The target is a bacterial DUF695 domain-containing protein.

Target sequence: MANKLEVSFNSPQCGFMSIGFADGLQEFHTTTAHAPHESALPELLQILTVLLDENAKENEFVLRWNREPEEFDFRFARGEAENLLLEIYQYPGEARRAAERELVFAHAGSLRDTIEAFHATFAQLYADKDTDEFEFNWRQPFPLREFEIFEKKLKRGNV

Starting binder sequence: RSELARVIEHVIREMAARFSGPLADRLLREAREALEAGSPEALDRSVDLLFEVLENFAEGTGDRRLFRLMHDLNEARQRDRFRRR

Modelled complex:
């Protein structure tokens, strides 16, 4: 039985946003605020897009996800047979010293299934952006250009 | 008492110590009433009210302790939503 990753954002409020991950074995939740890391959402979309590109040479990416005082690295590693490893490392602070990091979540699974889990939660944010007053509540516009590029890449792989 | 309810109660106390006036008092009273009602929908509404207090009175003030509590609150709500599914 496939052990699919579930990913969920909450809608932003007052500059705060949360993300959750679950796969039936582990569950991990964290939050971020716009001010500490304003580029988190567009960078995530860019990583997801490159992971779908069969011709890209890079197979490993790290997204910084800041929660004060803790900081996180979301590591994406693309493997053979269209597999993707997602690892989340926690640091006690912004120094990001390797000796202090802790692996707090890991999921290995289908690249396509994992990318689609991220797409589902971004699509929900986009569909709700006007009702949720996304730009006011996140303090940045929805990253529409990055989302459209991502959706185009995802749809092209669907034959 | 659930984790989310405990965090809501703590944030209400911290906000009540910081802010006063007709709007703050009304929002915090409504947040307490929602907390006491205790259903998942009521707890979610209580969180929304606390974010409204933050927006009206605290944003941009540099109150690092309250800011950290709002991270804790938002994270607790996310965990609560996941576990209800």
């Amino acid at each position: 039985m496939a052990n699919k990753l579930e990913v969920s954002f909450n809608s932003p409020q007052c500059g705060f946003m949360s993300i959750g991950f679950a796969d039936g074995l582990q569950e991990f939740h964290t939050t971020t605020a716009h001010a500490p890391h304003e580029s988190a959402l567009p960078e995530l979309l860019q990583i997801l897009t490159v992971l779908l590109d069969e011709n890209a040479k890079e197979n490993e990416f790290v997204l910084r996800w800041n929660r004060e005082p803790e900081e996180f690295d979301f590591r994406f590693a693309r493997g053979e047979a269209e597999n993707l490893l997602l690892e989340i490392y926690q640091y006690p602070g912004e120094a990001r010293r390797a000796a202090e990091r802790e692996l707090v979540f890991a999921h290995a699974g289908s690249l396509r299934d994992t990318i689609e889990a991220f797409h589902a939660t971004f699509a929900q944010l986009y569909a709700d952006k006007d009702t949720d007053e996304f730009e006011f509540n996140w303090r940045q516009p929805f990253p529409l250009r990055e989302f459209e590029i991502f959706e185009k890449k995802l749809k092209r792989g669907n034959v | 008492r659930s984790e989310l309810a405990r965090v809501i109660e703590h944030v209400i106390r911290e906000m009540a110590a910081r802010f006063s006036g007709p709007l703050a008092d009304r929002l915090l009273r409504e947040a307490r009433e929602a907390l006491e009602a205790g259903s998942p929908e009521a707890l979610d509404r209580s969180v929304d009210l606390l974010f409204e207090v933050l927006e009206n009175f605290a944003e941009g003030t540099g109150d690092r302790r309250l800011f950290r509590l709002m991270h804790d609150l938002n994270e607790a709500r996310q965990r609560d939503r996941f576990r209800r599914r």

All structures and changes in binding described here were computed, not measured.

## Step 1: R79L

Arg79, in the binder's fourth helix, rested against target His29. According to the model, R79L likely diminished binding, and the starting design remained the running best. The leucine variant could not be placed reliably, so no contacts explain the loss.

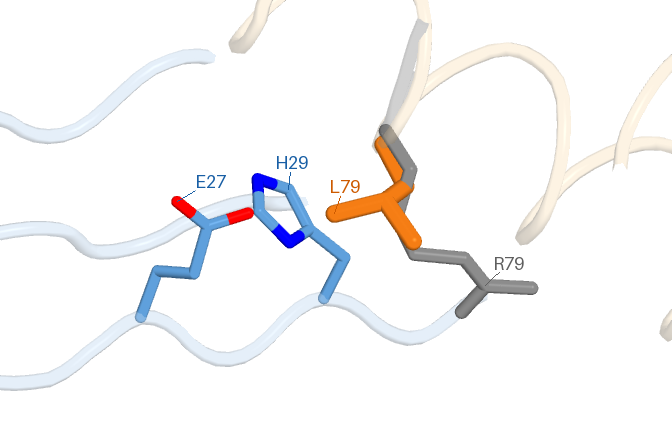
R79L beside target Glu27 and His29, with the old side chain in gray, the new one in orange and target residues in blue. Here and below, any dashes link polar atoms that lie close in one sampled model; the text follows the consensus of the predictions, so the two can differ.

## Step 2: Q78H

Binder Gln78, also in helix 4, hydrogen-bonded to the backbone of target Ser8 and touched Ser18, Ile19 and His29. Q78H was predicted to make the binder more potent and was carried forward. Histidine kept those contacts, added hydrogen bonds to target Ser8 and Ser18, and lay against Ser8, Phe9 and Asn10. A flat, polar ring probably suited these serine-bearing strands.

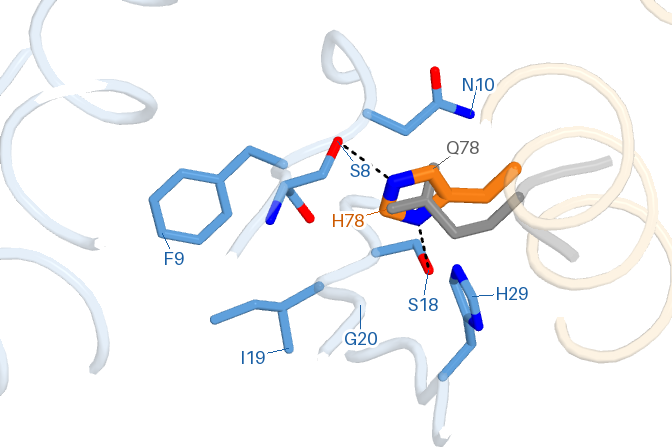
Q78H with target Ser8, Phe9, Asn10, Ser18, Ile19 and His29.

## Step 3: E75S

Glu75 in binder helix 4 touched target Thr30, hydrogen-bonded to the Thr31 backbone and formed a salt bridge with Arg67. In short, E75S pushed predicted binding downward and was dropped. Serine only grazed the target, presumably lacking both the reach and the charge to hold Arg67.

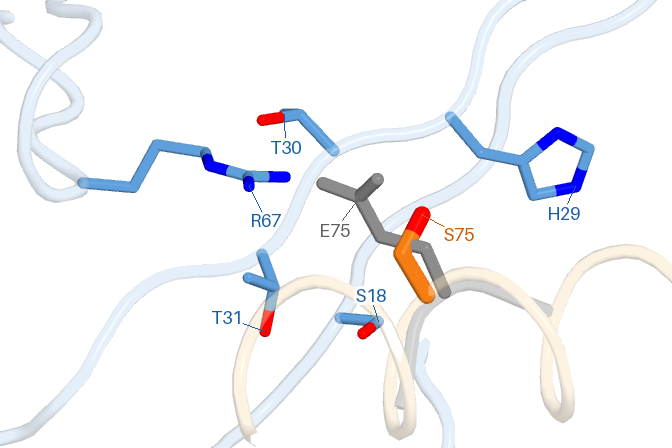
E75S with target Ser18, His29, Thr30, Thr31 and Arg67.

## Step 4: E55Y

Glu55 in binder helix 3 lay against target Phe136. Following E55Y, the binder was expected to bind more weakly, so glutamate stayed. Tyrosine touched target Cys14 and hydrogen-bonded to Arg139, but binder Glu59 lost its salt bridge to that arginine, and binder Leu54 lost contact with target Cys14 and Phe16. The ring may have cost its neighbours more than it contributed.

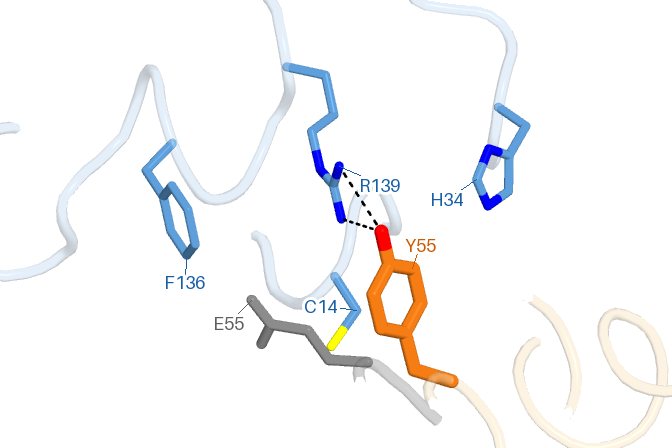
E55Y with target Cys14, Phe136 and Arg139.

## Step 5: L54Y

Binder Leu54, in helix 3, contacted target Cys14 and Phe16. The model indicated that L54Y likely enhanced binding, and the substitution joined the running best. Tyrosine kept only the Phe16 contact. Elsewhere, binder Arg68 gained a salt bridge with target Glu68, and binder Glu75 traded target Thr31 for His29. Pairing aromatic rings may have helped, although the contacts do not clearly explain the gain.

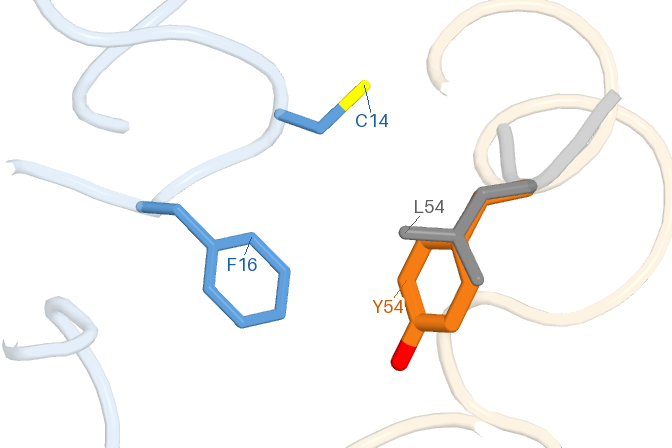
L54Y with target Cys14 and Phe16.

## Step 6: E75D

Binder Glu75 now touched target His29 and Thr30 while still pairing with Arg67. E75D left the modelled binder less potent than the running best and was set aside. Aspartate touched target Thr31 but made no salt bridge. Together with the serine result, this suggested that the negative charge needed glutamate's length to be useful.

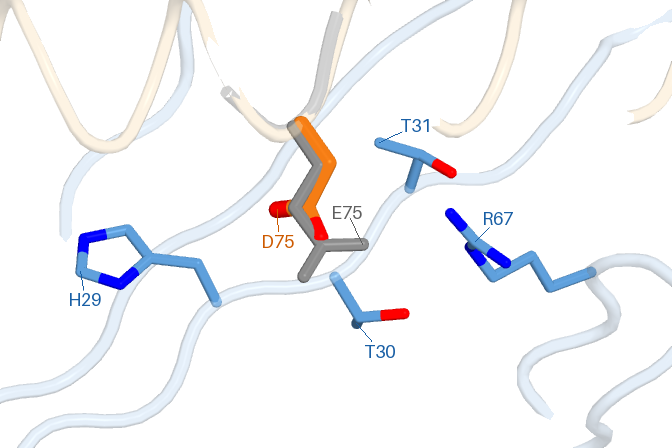
E75D with target His29, Thr30, Thr31 and Arg67.

## Step 7: F67V

Phe67 in binder helix 4 sat against target Phe16, Ala33 and Glu68. F67V essentially left predicted binding where it was and was not kept. Valine retained only the Phe16 contact, which may have been the one that mattered most.

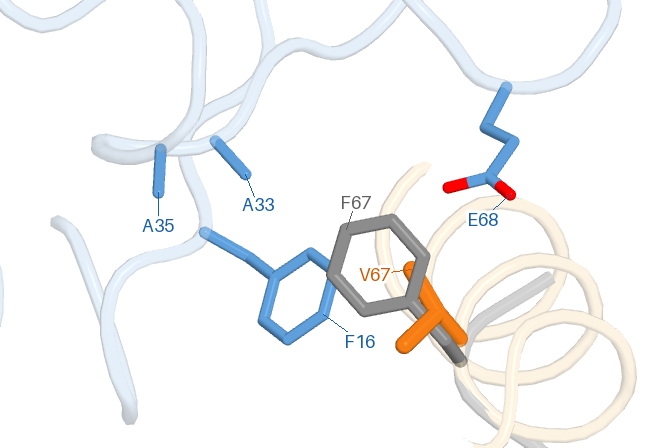
F67V with target Phe16, Ala33 and Glu68.

## Step 8: H71W

His71 in binder helix 4 hydrogen-bonded to target Thr31 and touched Phe16, Thr32, Ala33 and Arg67. After H71W, the binder was predicted to bind far more weakly, and the substitution was discarded. Tryptophan reached target Glu68 but gave up the bond to Thr31, and binder His78 lost a hydrogen bond to target Ser8. The larger ring probably crowded the site and disturbed contacts further along the helix.

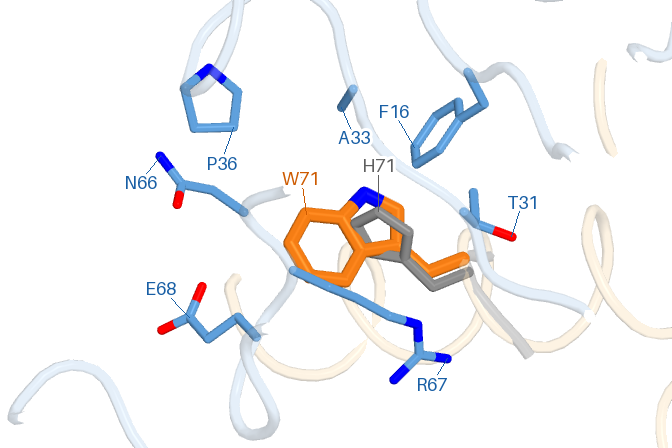
H71W with target Phe16, Thr31, Ala33, Arg67 and Glu68.

## Step 9: N74A

Asn74 in binder helix 4 leaned on target Thr31. Judging by the model, N74A likely had little effect on binding, and asparagine remained. Alanine merely brushed target Ser18 and Thr31, suggesting that asparagine contributed little in this design.

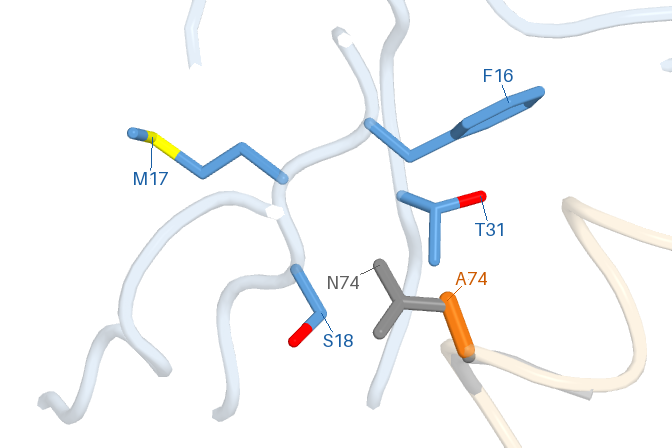
N74A with target Phe16, Ser18 and Thr31.

## Step 10: F67L

Binder Phe67 still touched target Phe16, Ala33 and Glu68. F67L was expected to leave the binder about as potent as the running best and was not adopted. Leucine held on to Phe16 and Glu68. As with valine, a nonpolar side chain seemed sufficient without an aromatic ring.

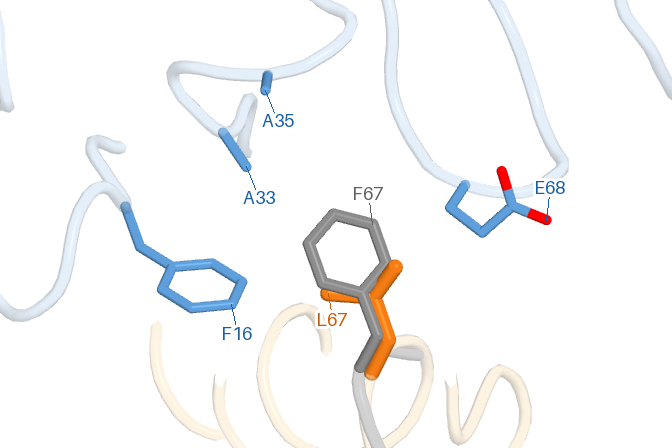
F67L with target Phe16, Ala33 and Glu68.

## Step 11: D48N

Asp48 in binder helix 3 hydrogen-bonded to target Gln13. Overall, D48N moved computed binding in neither direction, so aspartate stayed. Asparagine also bonded to Gln13, a neutral partner that apparently did not need a charge opposite it.

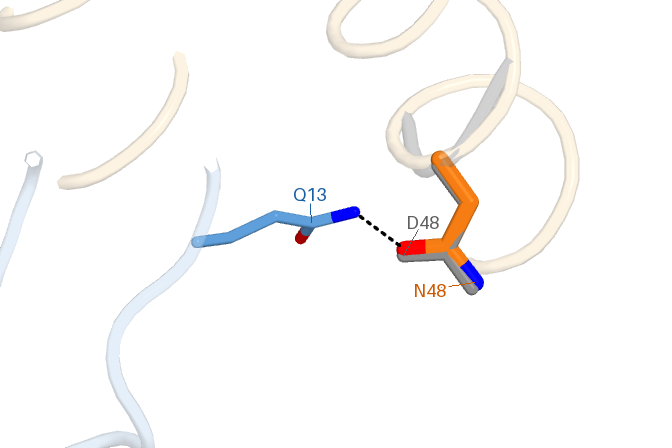
D48N with target Gln13.

## Step 12: F67D

This step returned to binder Phe67 and its contacts with target Phe16, Ala33 and Glu68. Following F67D, the modelled binder bound far more weakly, and phenylalanine was retained. Aspartate lost that packing and put a negative charge near target Glu68, which also lost its salt bridge with binder Arg68. Repulsion and the loss of nonpolar contact probably acted together.

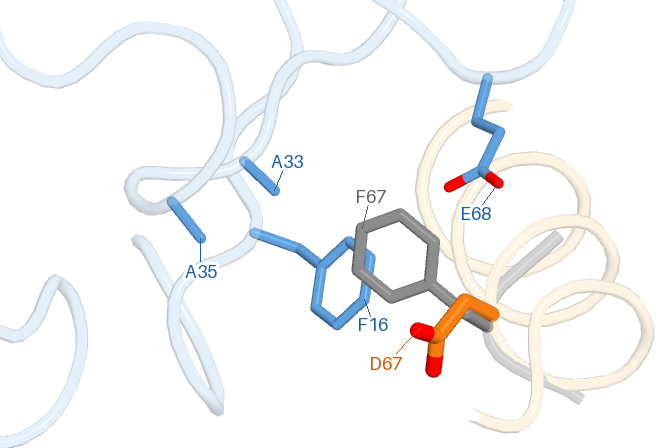
F67D with target Phe16, Ala33 and Glu68.

## Step 13: F67Y

F67Y added a hydroxyl to the same binder ring, which lay against target Phe16, Ala33 and Glu68. By the model's account, it likely made little difference to binding, and the running best was unchanged. Tyrosine preserved the packing and added a hydrogen bond to the backbone of target Ala35. That bond may only have repaid the cost of taking the hydroxyl out of water.

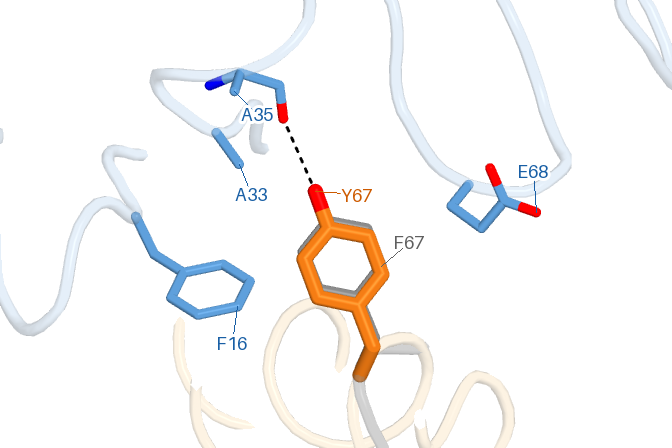
F67Y with target Phe16, Ala33, Ala35 and Glu68.

## Step 14: H71S

Binder His71 was still bonded to target Thr31, amid Phe16, Thr32, Ala33 and Arg67. H71S was predicted to render the binder more potent than the running best and was kept. Serine touched just Phe16 and Thr31. Binder Glu75 gained a hydrogen bond to target Thr31, and binder Arg68 switched its salt bridge from target Glu68 to Glu70. Because the Glu75 bond had also appeared with tryptophan, relief of crowding seemed the better explanation.

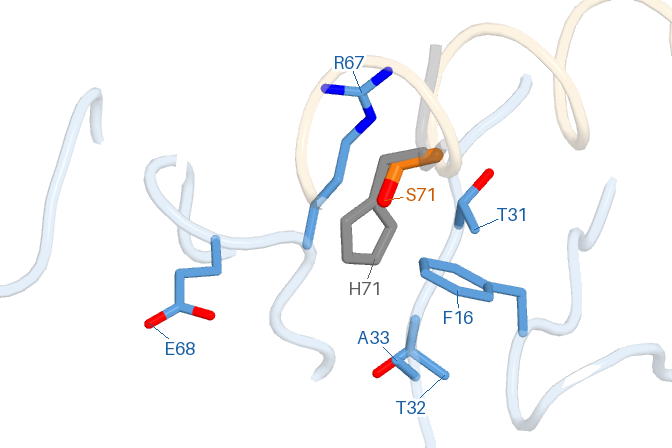
H71S with target Phe16, Thr31, Thr32, Ala33 and Arg67.

## Step 15: R68Y

Arg68 in binder helix 4 touched target Pro69 and paired with Glu70, but sat near the positive charge of target Arg67. Put simply, R68Y pushed predicted binding upward and was carried forward. Tyrosine lay against the target loop at Glu68 and Pro69. Ring packing and the removal of repulsion probably outweighed the lost salt bridge.

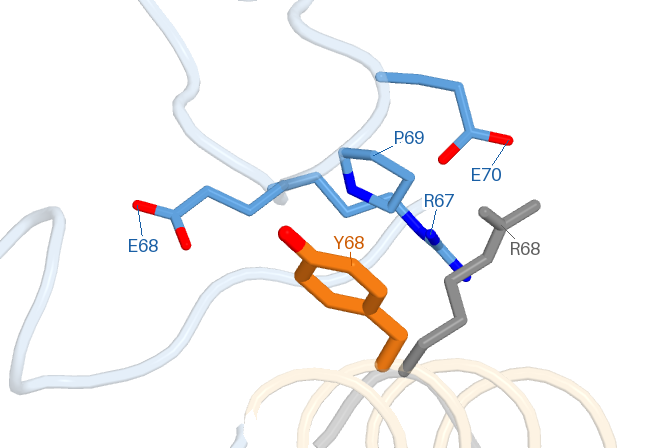
R68Y with target Arg67, Glu68, Pro69 and Glu70.

## The overall best design

The best design combined L54Y, R68Y, H71S and Q78H. It was predicted to bind far better than the start, and its interface was modelled with confidence.

Final binder sequence: RSELARVIEHVIREMAARFSGPLADRLLREAREALEAGSPEALDRSVDLLFEVYENFAEGTGDRRLFYLMSDLNEARHRDRFRRR

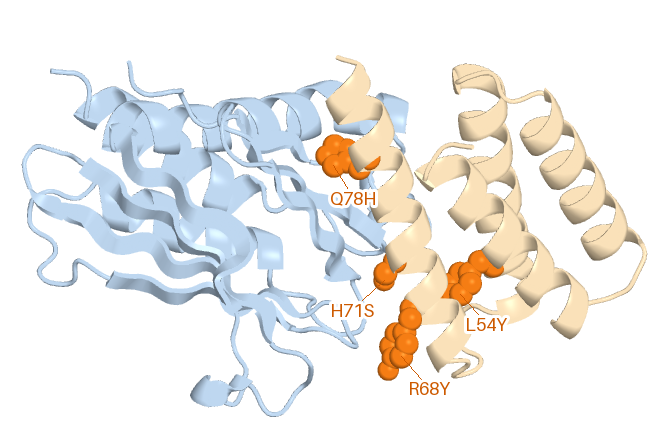
The final complex, with the target in pale blue, the binder in pale orange and side chains that differ from the start as orange spheres.

## What this target wants

The predictions favored a binder that laid helix 4 along the target's strands and neighbouring loops, with support from helix 3. Binder Phe51, Tyr54, Phe67 and Met70 gathered around target Phe16, while binder Phe82 covered strand residues including Ala22 and His29. Binder positions 51, 70 and 82 were never varied, so their roles rest on modelled contacts alone.

On helix 4, the predictions favored histidine at 78 for the target's serines, glutamate at 75 to reach target Arg67, a small serine at 71, tyrosine at 68 against target Pro69, and arginine over leucine at 79. Binder position 67 accepted valine, leucine, phenylalanine or tyrosine, and 74 tolerated alanine. On helix 3, they favored tyrosine at 54 and glutamate at 55, with either aspartate or asparagine at 48.

The predictions argued against shortening binder Glu75 or putting tyrosine at 55, and most strongly against a bulky tryptophan at 71 or a negatively charged aspartate at 67, beside target Glu68.